The target is a 5-fold beta-flower protein from an unclassified Streptomyces, and the site studied here poses a mixed chemical problem. Much of it is aromatic and greasy, which rewards close packing, but charged groups and exposed backbone break up the surface and need polar partners. A binder has to satisfy both at once. Structures and outcomes alike are computed, not measured: each candidate was judged on its predicted complex with the target and on how favorable that interface looked. Whether any of these designs really binds is unknown.

Target sequence: MGTIYDAYRNRIGVTSPSGSIKNANGQRVGSFDSYGQVKDTNRRKVGSLSGFAIINAQGQTAGYLGAFGYVRDARSNIVGSVEVNIWQDWDDYAEEDDDEDETFELKISAAGLLLLLLQSQ

Starting minibinder, 93 residues: SAEVNRRVQEELLRYAKQAKAQVQELASRYPGDKDAQREAAKIFADASTIQSKLEAALKNKDSSQLLELQNALAATTNRFQKLARETIRKHAQ

A model of the two together, with the target as the first chain:
């Protein structure tokens, strides 16, 4: 579900519900876990997410996932975006009492953007 | 960059227009629900204000309020989603 775009709308990666993060060439570049940690392929922690704040390996806020899937750095510059479903069929609202945590999939995508930004220029 | 900000402003403008269309459709489905009608009118007015500010910002090439307008539109769409959920469940058969 998680397509990741840079600031110029180029697809730079994808994420899976399992937390796997792949670049645009389909190569796995890291993962995101249920504790909010982002790790590279060597299992080194490269960052984390606290809510929608993107935290680097030094524990500093490096950016955040904002409304509509836009991701900003610490200076509020838009550095990329993640795909979001802004609207849904209203008939589904009657049945949403038993749905899953859709926020987790957005967090996986934000973690992917963090990892890809740390690895790309 | 100015180009990135302009594209995001254009996207937010589309979202503002979509929010207005969505809340009008909700209001049209439940004409007898006066509480929903009142709230829908407020959401429509707020989205219209945001749309006008985005149009002016694009015309003036001014992205200084982009984050503020993004957040305001997000709050407006959240109010719509809450209204839609409450109204639909209230009248669910």
């Amino acid at each position: 579900m998680g397509t990741i775009y840079d600031a110029y709308r180029n697809r730079i990666g994808v994420t899976s519900p399992s937390g796997s993060i792949k670049n645009a060439n389909g190569q796995r570049v890291g993962s995101f876990d249920s504790y909010g940690q982002v790790k590279d392929t060597n299992r080194r922690k490269v960052g984390s997410l606290s809510g929608f704040a993107i935290i680097n390996a030094q524990g500093q806020t490096a950016g955040y996932l904002g409304a509509f899937g836009y991701v900003r750095d610490a200076r509020s510059n838009i550095v990329g975006s993640v795909e979001v479903n802004i609207w849904q069929d209203w008939d589904d609202y009657a049945e949403e009492d038993d749905d899953e945590d859709e926020t987790f999939e957005l967090k996986i995508s934000a973690a992917g953007l963090l990892l890809l930004l740390l690895q790309s220029q | 960059s100015a180009e990135v900000n302009r594209r995001v402003q254009e996207e937010l403008l589309r979202y503002a227009k979509q929010a207005k269309a969505q809340v009008q459709e909700l209001a049209s489905r439940y004409p007898g629900d006066k509480d929903a009608q009142r709230e829908a009118a407020k959401i429509f007015a707020d989205a219209s204000t945001i749309q006008s500010k985005l149009e002016a910002a694009l015309k003036n090439k001014d992205s200084s309020q982009l984050l503020e307008l993004q957040n305001a539109l997000a709050a407006t769409t959240n109010r719509f989603q809450k209204l839609a959920r409450e109204t639909i469940r209230k009248h669910a058969q």

On the target, F68, W87, W90 and Y93 form the aromatic heart of the site. A7, Y8, Y70 and I78 make a smaller patch to one side, R9 and R72 bring positive charge, and E95 and E96 bring negative charge. The binder faces all this with helix 1 and helix 3. Each candidate below was compared with the reference, meaning the best design so far, beginning with the starting design.

### Candidate 1: Q24E

Q24 sits on helix 1 of the binder and had no steady contact with the target. The mutation swapped a neutral amide for a negatively charged acid of similar size. The candidate came out far behind in the prediction, and the reference stayed as it was. The model no longer placed the binder confidently, so there were no new contacts to read. With no contact at Q24 beforehand, the interface doesn't explain the drop.

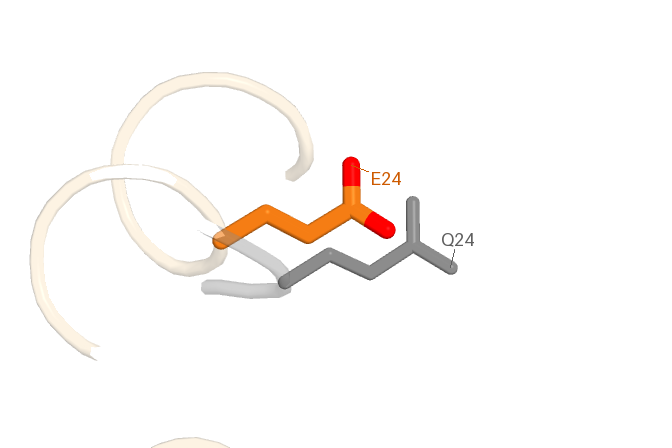
Q24E, with the old side chain in gray and the new one in orange; no target residue (blue in these close-ups) is near enough to be drawn. These views use one predicted model apiece and draw its polar contacts as dashes; the text follows the consensus of the predictions, so the two can differ.

### Candidate 2: R29Y, L66M and T77M

R29, late in helix 1, packed on the target's W90. On helix 3, L66 only grazed R72 and I78, while T77 packed on F68 and W87. This trio was predicted to diminish binding by a wide margin, and it was not kept. No reliable pose emerged. M77 is longer than threonine and may have crowded the two aromatics, but with three mutations together the cause can't be assigned.

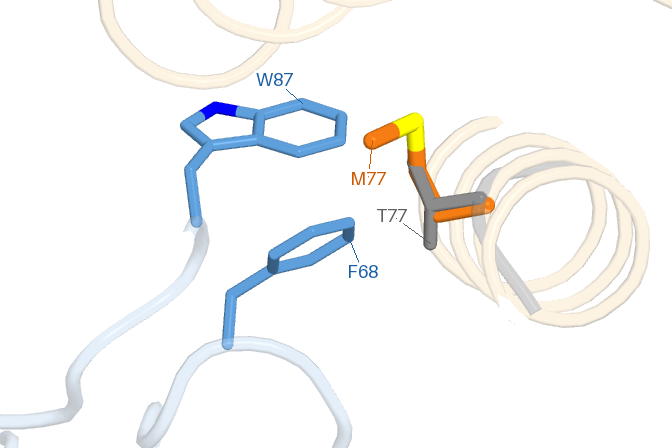
T77M laid onto the earlier design's pose, beside the target's F68 and W87.

### Candidate 3: V8I and A74E

V8, on helix 1, packed on the target's Y70 and I78. A74, on helix 3, packed on F68. The pair fell far behind the reference in the prediction, which therefore did not change. The binder's placement became uncertain. A plausible reason is that E74 put a charge where a small nonpolar side chain had faced an aromatic ring, though the part played by V8I can't be separated out.

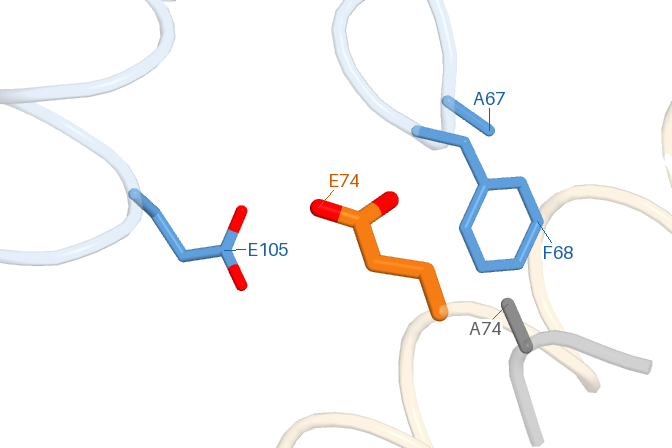
A74E, with the target's A67, F68 and E105.

### Candidate 4: A19Y and R89V

A19, in the middle of helix 1, packed on the target's W87. R89, near the end of helix 3, used its side chain to hydrogen-bond to the backbone of Y93. Together the mutations were predicted to diminish binding greatly, and the reference was retained. The model offered no trustworthy pose. Valine can't make the side-chain hydrogen bond that R89 made, which may have contributed, but Y19 changed at the same time.

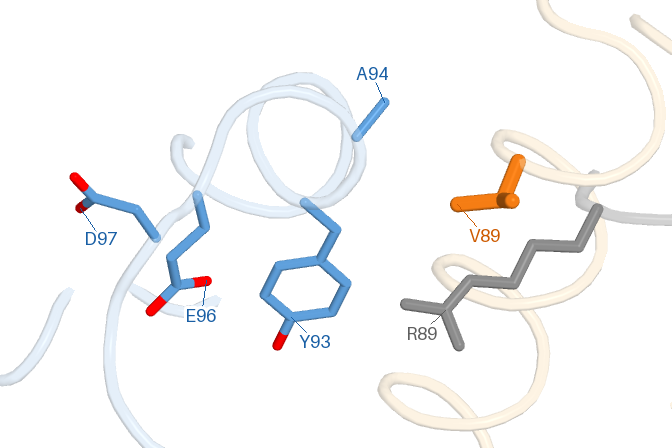
R89V, near the target's Y93, A94, E96 and D97.

### Candidate 5: R7A

R7 lies near the start of helix 1 and made only marginal contact with the target's R9. Alanine removed both its length and its positive charge. This single mutation came out far behind in the prediction, so R7 stayed. Confidence in the complex was lost. Such a faint contact doesn't account for so large a drop, and the cause remains open.

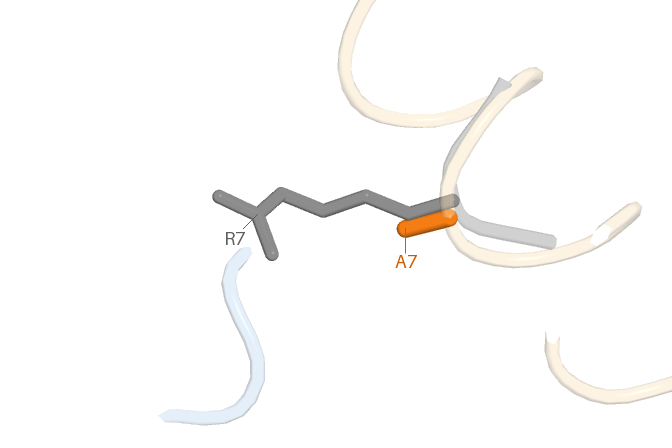
R7A, with no target residue near enough to be drawn.

### Candidate 6: S1D and L66K

S1, in the loop before helix 1, lightly touched the target's Y8. L66, on helix 3, was just within reach of R72 and I78. The double mutant was predicted to diminish binding substantially, and the reference carried on unchanged. No dependable pose came back. K66 would have brought positive charge toward the positively charged R72, a possible source of trouble, but S1D can't be ruled out.

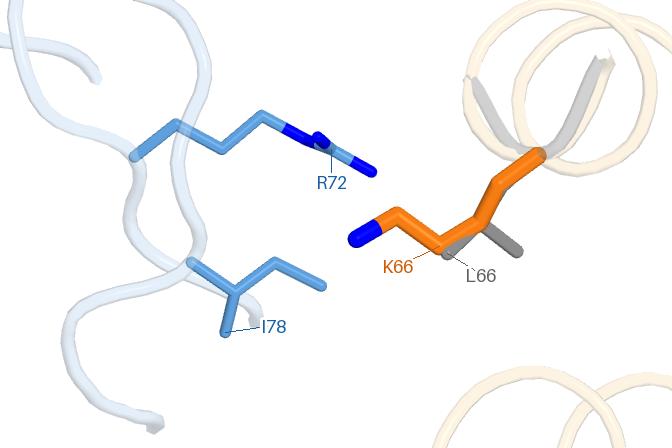
L66K laid onto the earlier design's pose, with the target's R72 and I78.

### Candidate 7: T77V

T77, on helix 3, packed on the target's F68 and W87. Valine has nearly the same size and shape as threonine but carries a methyl group in place of the hydroxyl. The candidate was predicted to boost binding, and it became the new reference. V77 kept both aromatic contacts. The likely gain is a more nonpolar surface against the two rings at almost no cost in space.

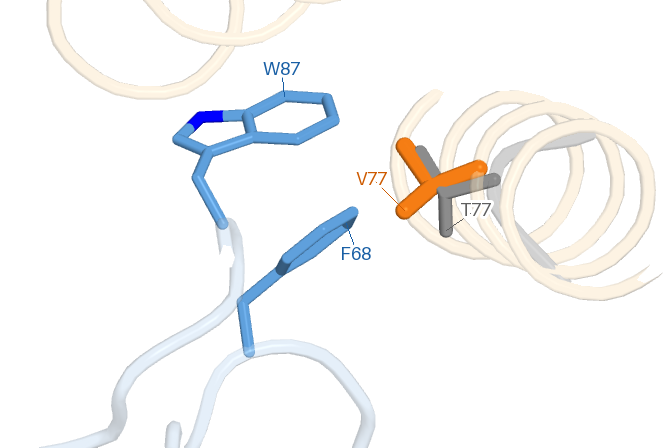
T77V, with the target's F68 and W87.

### Candidate 8: S1T, R7L and Q22D

In the new reference, S1 still touched the target's Y8 only lightly, while the side chain of R7 hydrogen-bonded to the backbone of Y8. Q22, on helix 1, packed on W87 and hydrogen-bonded to W90. The triple mutant came out far behind in the prediction and was dropped. Its pose was not reliable. Aspartate is shorter than glutamine and charged, so it may suit the tryptophans poorly, but R7L also removed a polar group and the blame can't be divided.

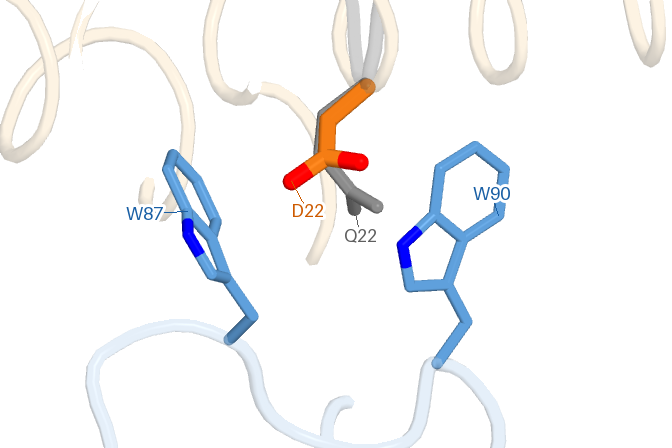
Q22D laid onto the earlier design's pose, with the target's W87 and W90.

### Candidate 9: E11I, Q18N and L26F

All three positions are on helix 1. E11 hydrogen-bonded to the target's Y70, Q18 both packed on and hydrogen-bonded to W87, and L26 packed on W90. The candidate was predicted to diminish binding, so the reference held. I11 merely brushed Y70, N18 kept its packing but not its hydrogen bond, and F26 still packed on W90. Nearby, Y15 gained packing on W87, while Q22 and Q81 lost hydrogen bonds. The loss of polar contacts probably mattered, without pointing to one mutation.

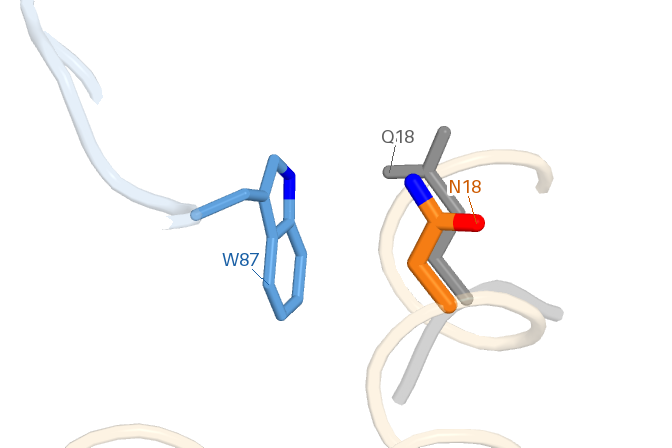
Q18N, with the target's W87.

### Candidate 10: L67A and A84P

Both residues are on helix 3: L67 packed on the target's R72, and A84 packed on Y93. The pair was predicted to diminish binding severely, leaving the reference in place. The binder had no confident position in the model. Proline tends to disrupt a helix, which is a likely reason, though L67A also cut back a packing side chain.

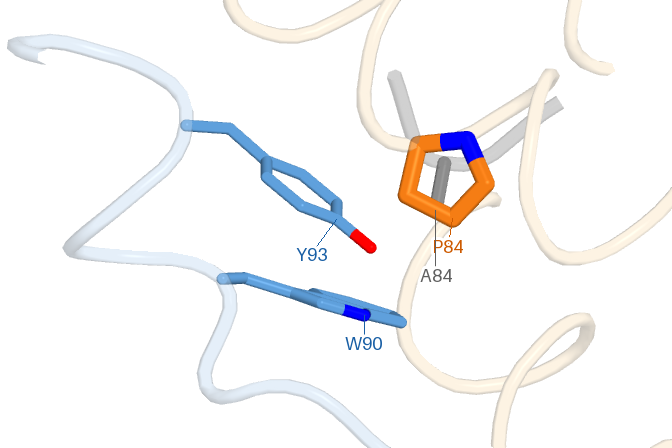
A84P, with the target's W90 and Y93.

### Candidate 11: A19L and A92S

A19, on helix 1, packed on the target's W87, while A92, in the loop at the binder's end, had no steady contact. This candidate came out ahead in the prediction and became the reference. L19 still packed on W87, S92 touched nothing steadily, and Q22 lost its hydrogen bond to W90. Leucine offers more nonpolar surface to the tryptophan, a reasonable explanation, although A92S was not tested apart from it.

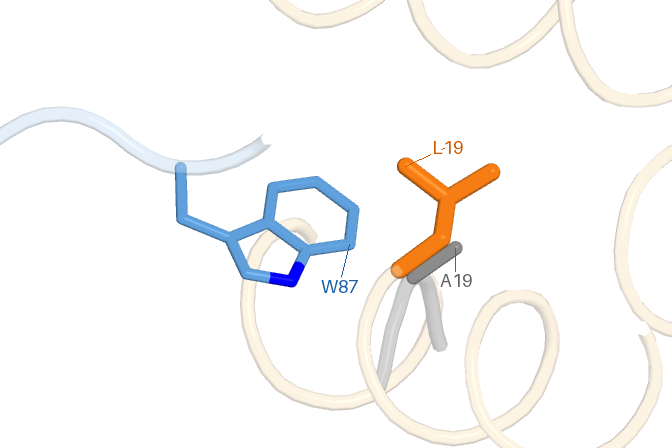
A19L, with the target's W87.

### Candidate 12: A74I

A74, on helix 3, packed on the target's F68. Isoleucine is also nonpolar but much bulkier. On its own, the mutation was predicted to diminish binding by a large margin, and A74 was kept. I74 still packed on F68 and added A67, and Q22 regained its hydrogen bond to W90. The contact list therefore doesn't explain the result; crowding by the larger side chain is one possibility.

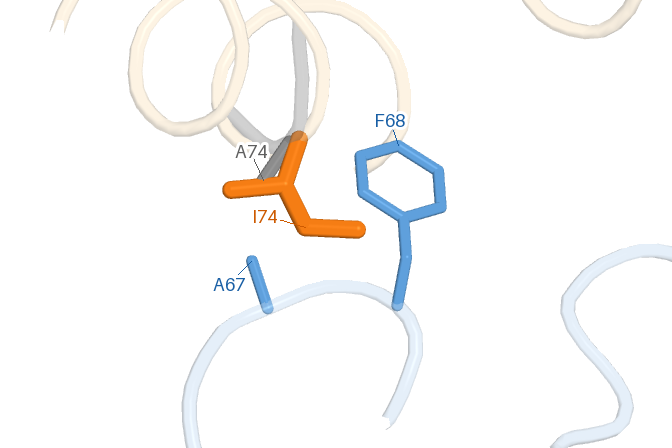
A74I, with the target's A67 and F68.

### Candidate 13: E25R, R85W and R89L

E25, on helix 1, packed on the target's W90. On helix 3, R85 packed on Y93, and R89 hydrogen-bonded to the backbone of Y93 and E95 while packing on A94 and E96. The trio fell behind in the prediction, and the reference was unchanged. R25 kept W90 and formed a salt bridge with D91, as did R29, which gave up its own packing on W90. W85 and L89 had no steady target contact. Those losses on helix 3 may have outweighed the new charge pairs.

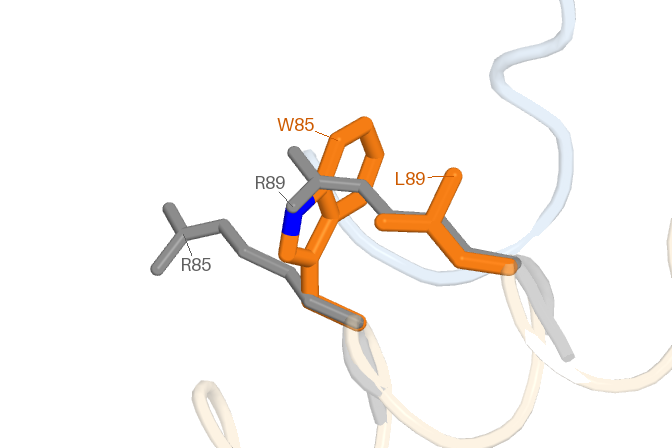
R85W and R89L, with the old binder laid onto the new pose; no target residue is near enough to be drawn.

### Candidate 14: R14K, Q22R and Q24E

All three lie on helix 1. R14 and Q24 had no steady target contact, and Q22 packed on W87. The combination was predicted to boost binding and became the reference. R22 packed on both W87 and W90 and hydrogen-bonded to Y93 and to the backbone of Q88. Q81 also gained a hydrogen bond to Y93, while K14 and E24 stayed free of steady contact. The longer, polar-tipped R22 is the most visible candidate for the gain, but the three mutations were not separated.

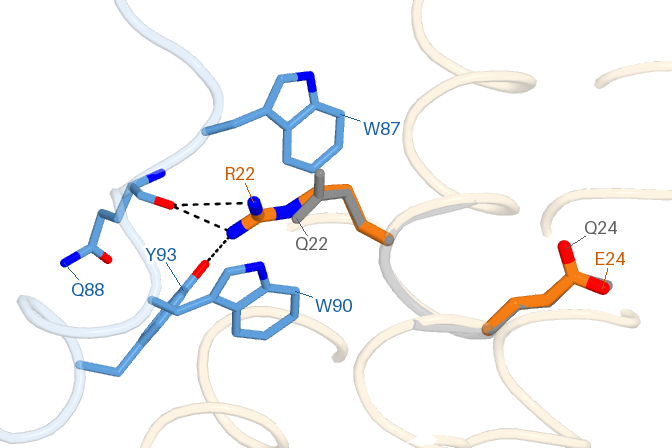
Q22R and Q24E, with the target's W87, Q88, W90 and Y93.

### Candidate 15: V4Y

V4, near the start of helix 1, packed on the target's A7, Y8 and I78. Tyrosine is far larger and adds a hydroxyl. The candidate came out far behind in the prediction, so V4 remained. Y4 still packed on A7 and I78 but lost Y8. The ring was probably too big for a spot that valine filled compactly.

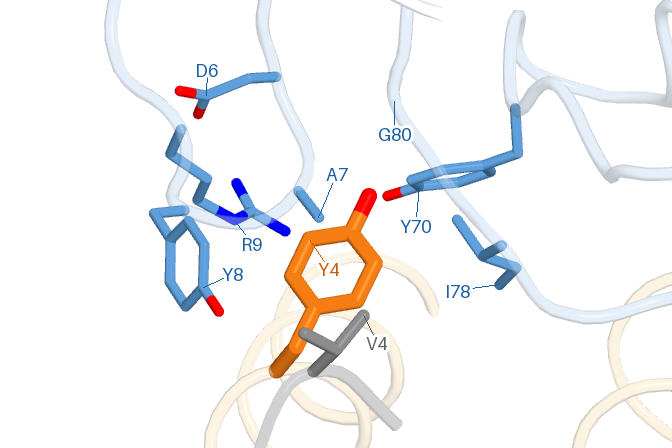
V4Y, with the target's D6, A7, Y8, R9, Y70, I78 and G80.

### Candidate 16: V8L

V8, one turn further along helix 1, packed on the target's Y70 and I78. Leucine is nonpolar too, but longer. The mutation was predicted to diminish binding, and the reference kept its valine. L8 held both contacts, yet the neighboring E11 lost its hydrogen bond to Y70. The extra bulk may have shifted the local fit.

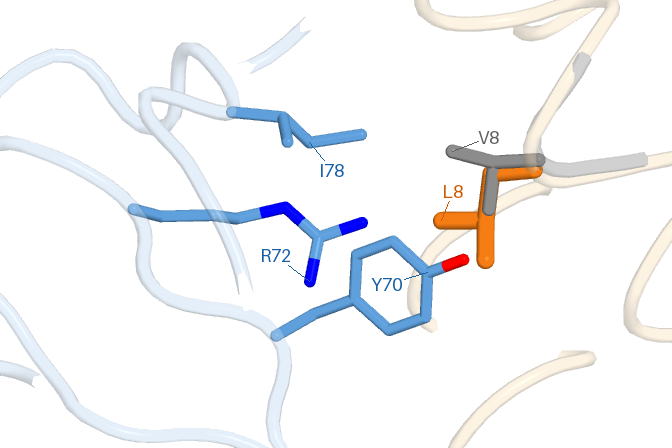
V8L, with the target's Y70, R72 and I78.

### Candidate 17: Y15L, R22N and L26M

On helix 1, Y15 packed on the target's F68 and I86, and L26 packed on W90. R22 packed on W87 and W90 and hydrogen-bonded to Y93 and the backbone of Q88. The triple mutant was predicted to diminish binding drastically and was set aside. No confident pose remained. Asparagine is shorter than arginine and uncharged, so it probably could not replace R22's contacts, but Y15L and L26M may have hurt as well.

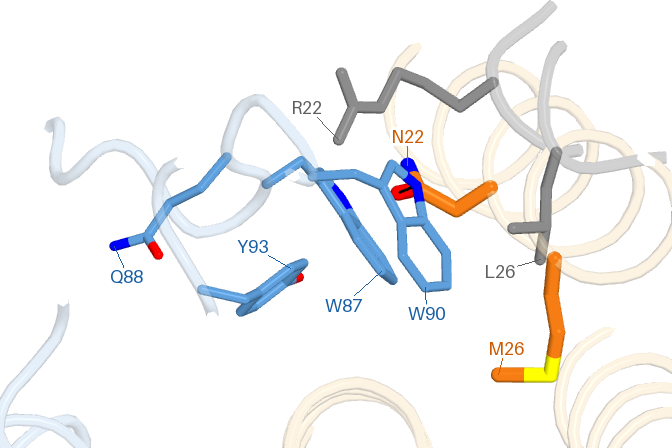
R22N and L26M, with the target's W87, Q88, W90 and Y93.

### The design that came out on top

The best design overall was the reference set by candidate 14, carrying T77V, A19L, A92S, R14K, Q22R and Q24E. It was predicted to bind far better than the starting design, with a confident interface.

Final sequence: SAEVNRRVQEELLKYAKQLKARVEELASRYPGDKDAQREAAKIFADASTIQSKLEAALKNKDSSQLLELQNALAATVNRFQKLARETIRKHSQ

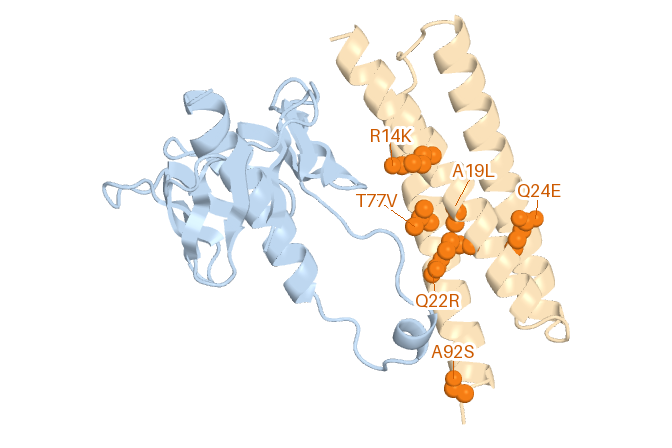
The whole final complex, with the target in pale blue, the binder in pale orange and the side chains that differ from the start as orange spheres.

### What this target wants from a binder

The predictions favor a two-helix grip on the aromatic surface. On helix 1, L19, R22, E25, L26 and R29 cover the target's W87 and W90, with Q18 adding a hydrogen bond to W87. On helix 3, V77 and F80 continue that cover, and I88 reaches W90, Y93 and A94.

Position 77 favors a compact nonpolar side chain: valine came out ahead on its own, while methionine failed only in company. Position 19 seems to suit leucine, though A92S came with it. Position 22 appears to want a long side chain that can both pack and hydrogen-bond; arginine arrived in a winning group, and aspartate and asparagine in losing ones.

Small size matters where the fit looks tight. V4 and V8 are best left as valine, since V4Y and V8L each lost alone. A74 is best left as alanine, since isoleucine lost alone and glutamate lost beside V8I.

Polar anchors deserve care too. E11 pairs with the target's R9 and Y70, and R89 holds the backbone of Y93 and E95. Every candidate that replaced either one fell behind, though always alongside other mutations. R7 should also stay, even if its contacts don't show why.

Finally, avoid proline within helix 3, and don't judge a mutation by contacts alone. Q24E lost by itself yet sat in a winning combination, so its effect may depend on its neighbors.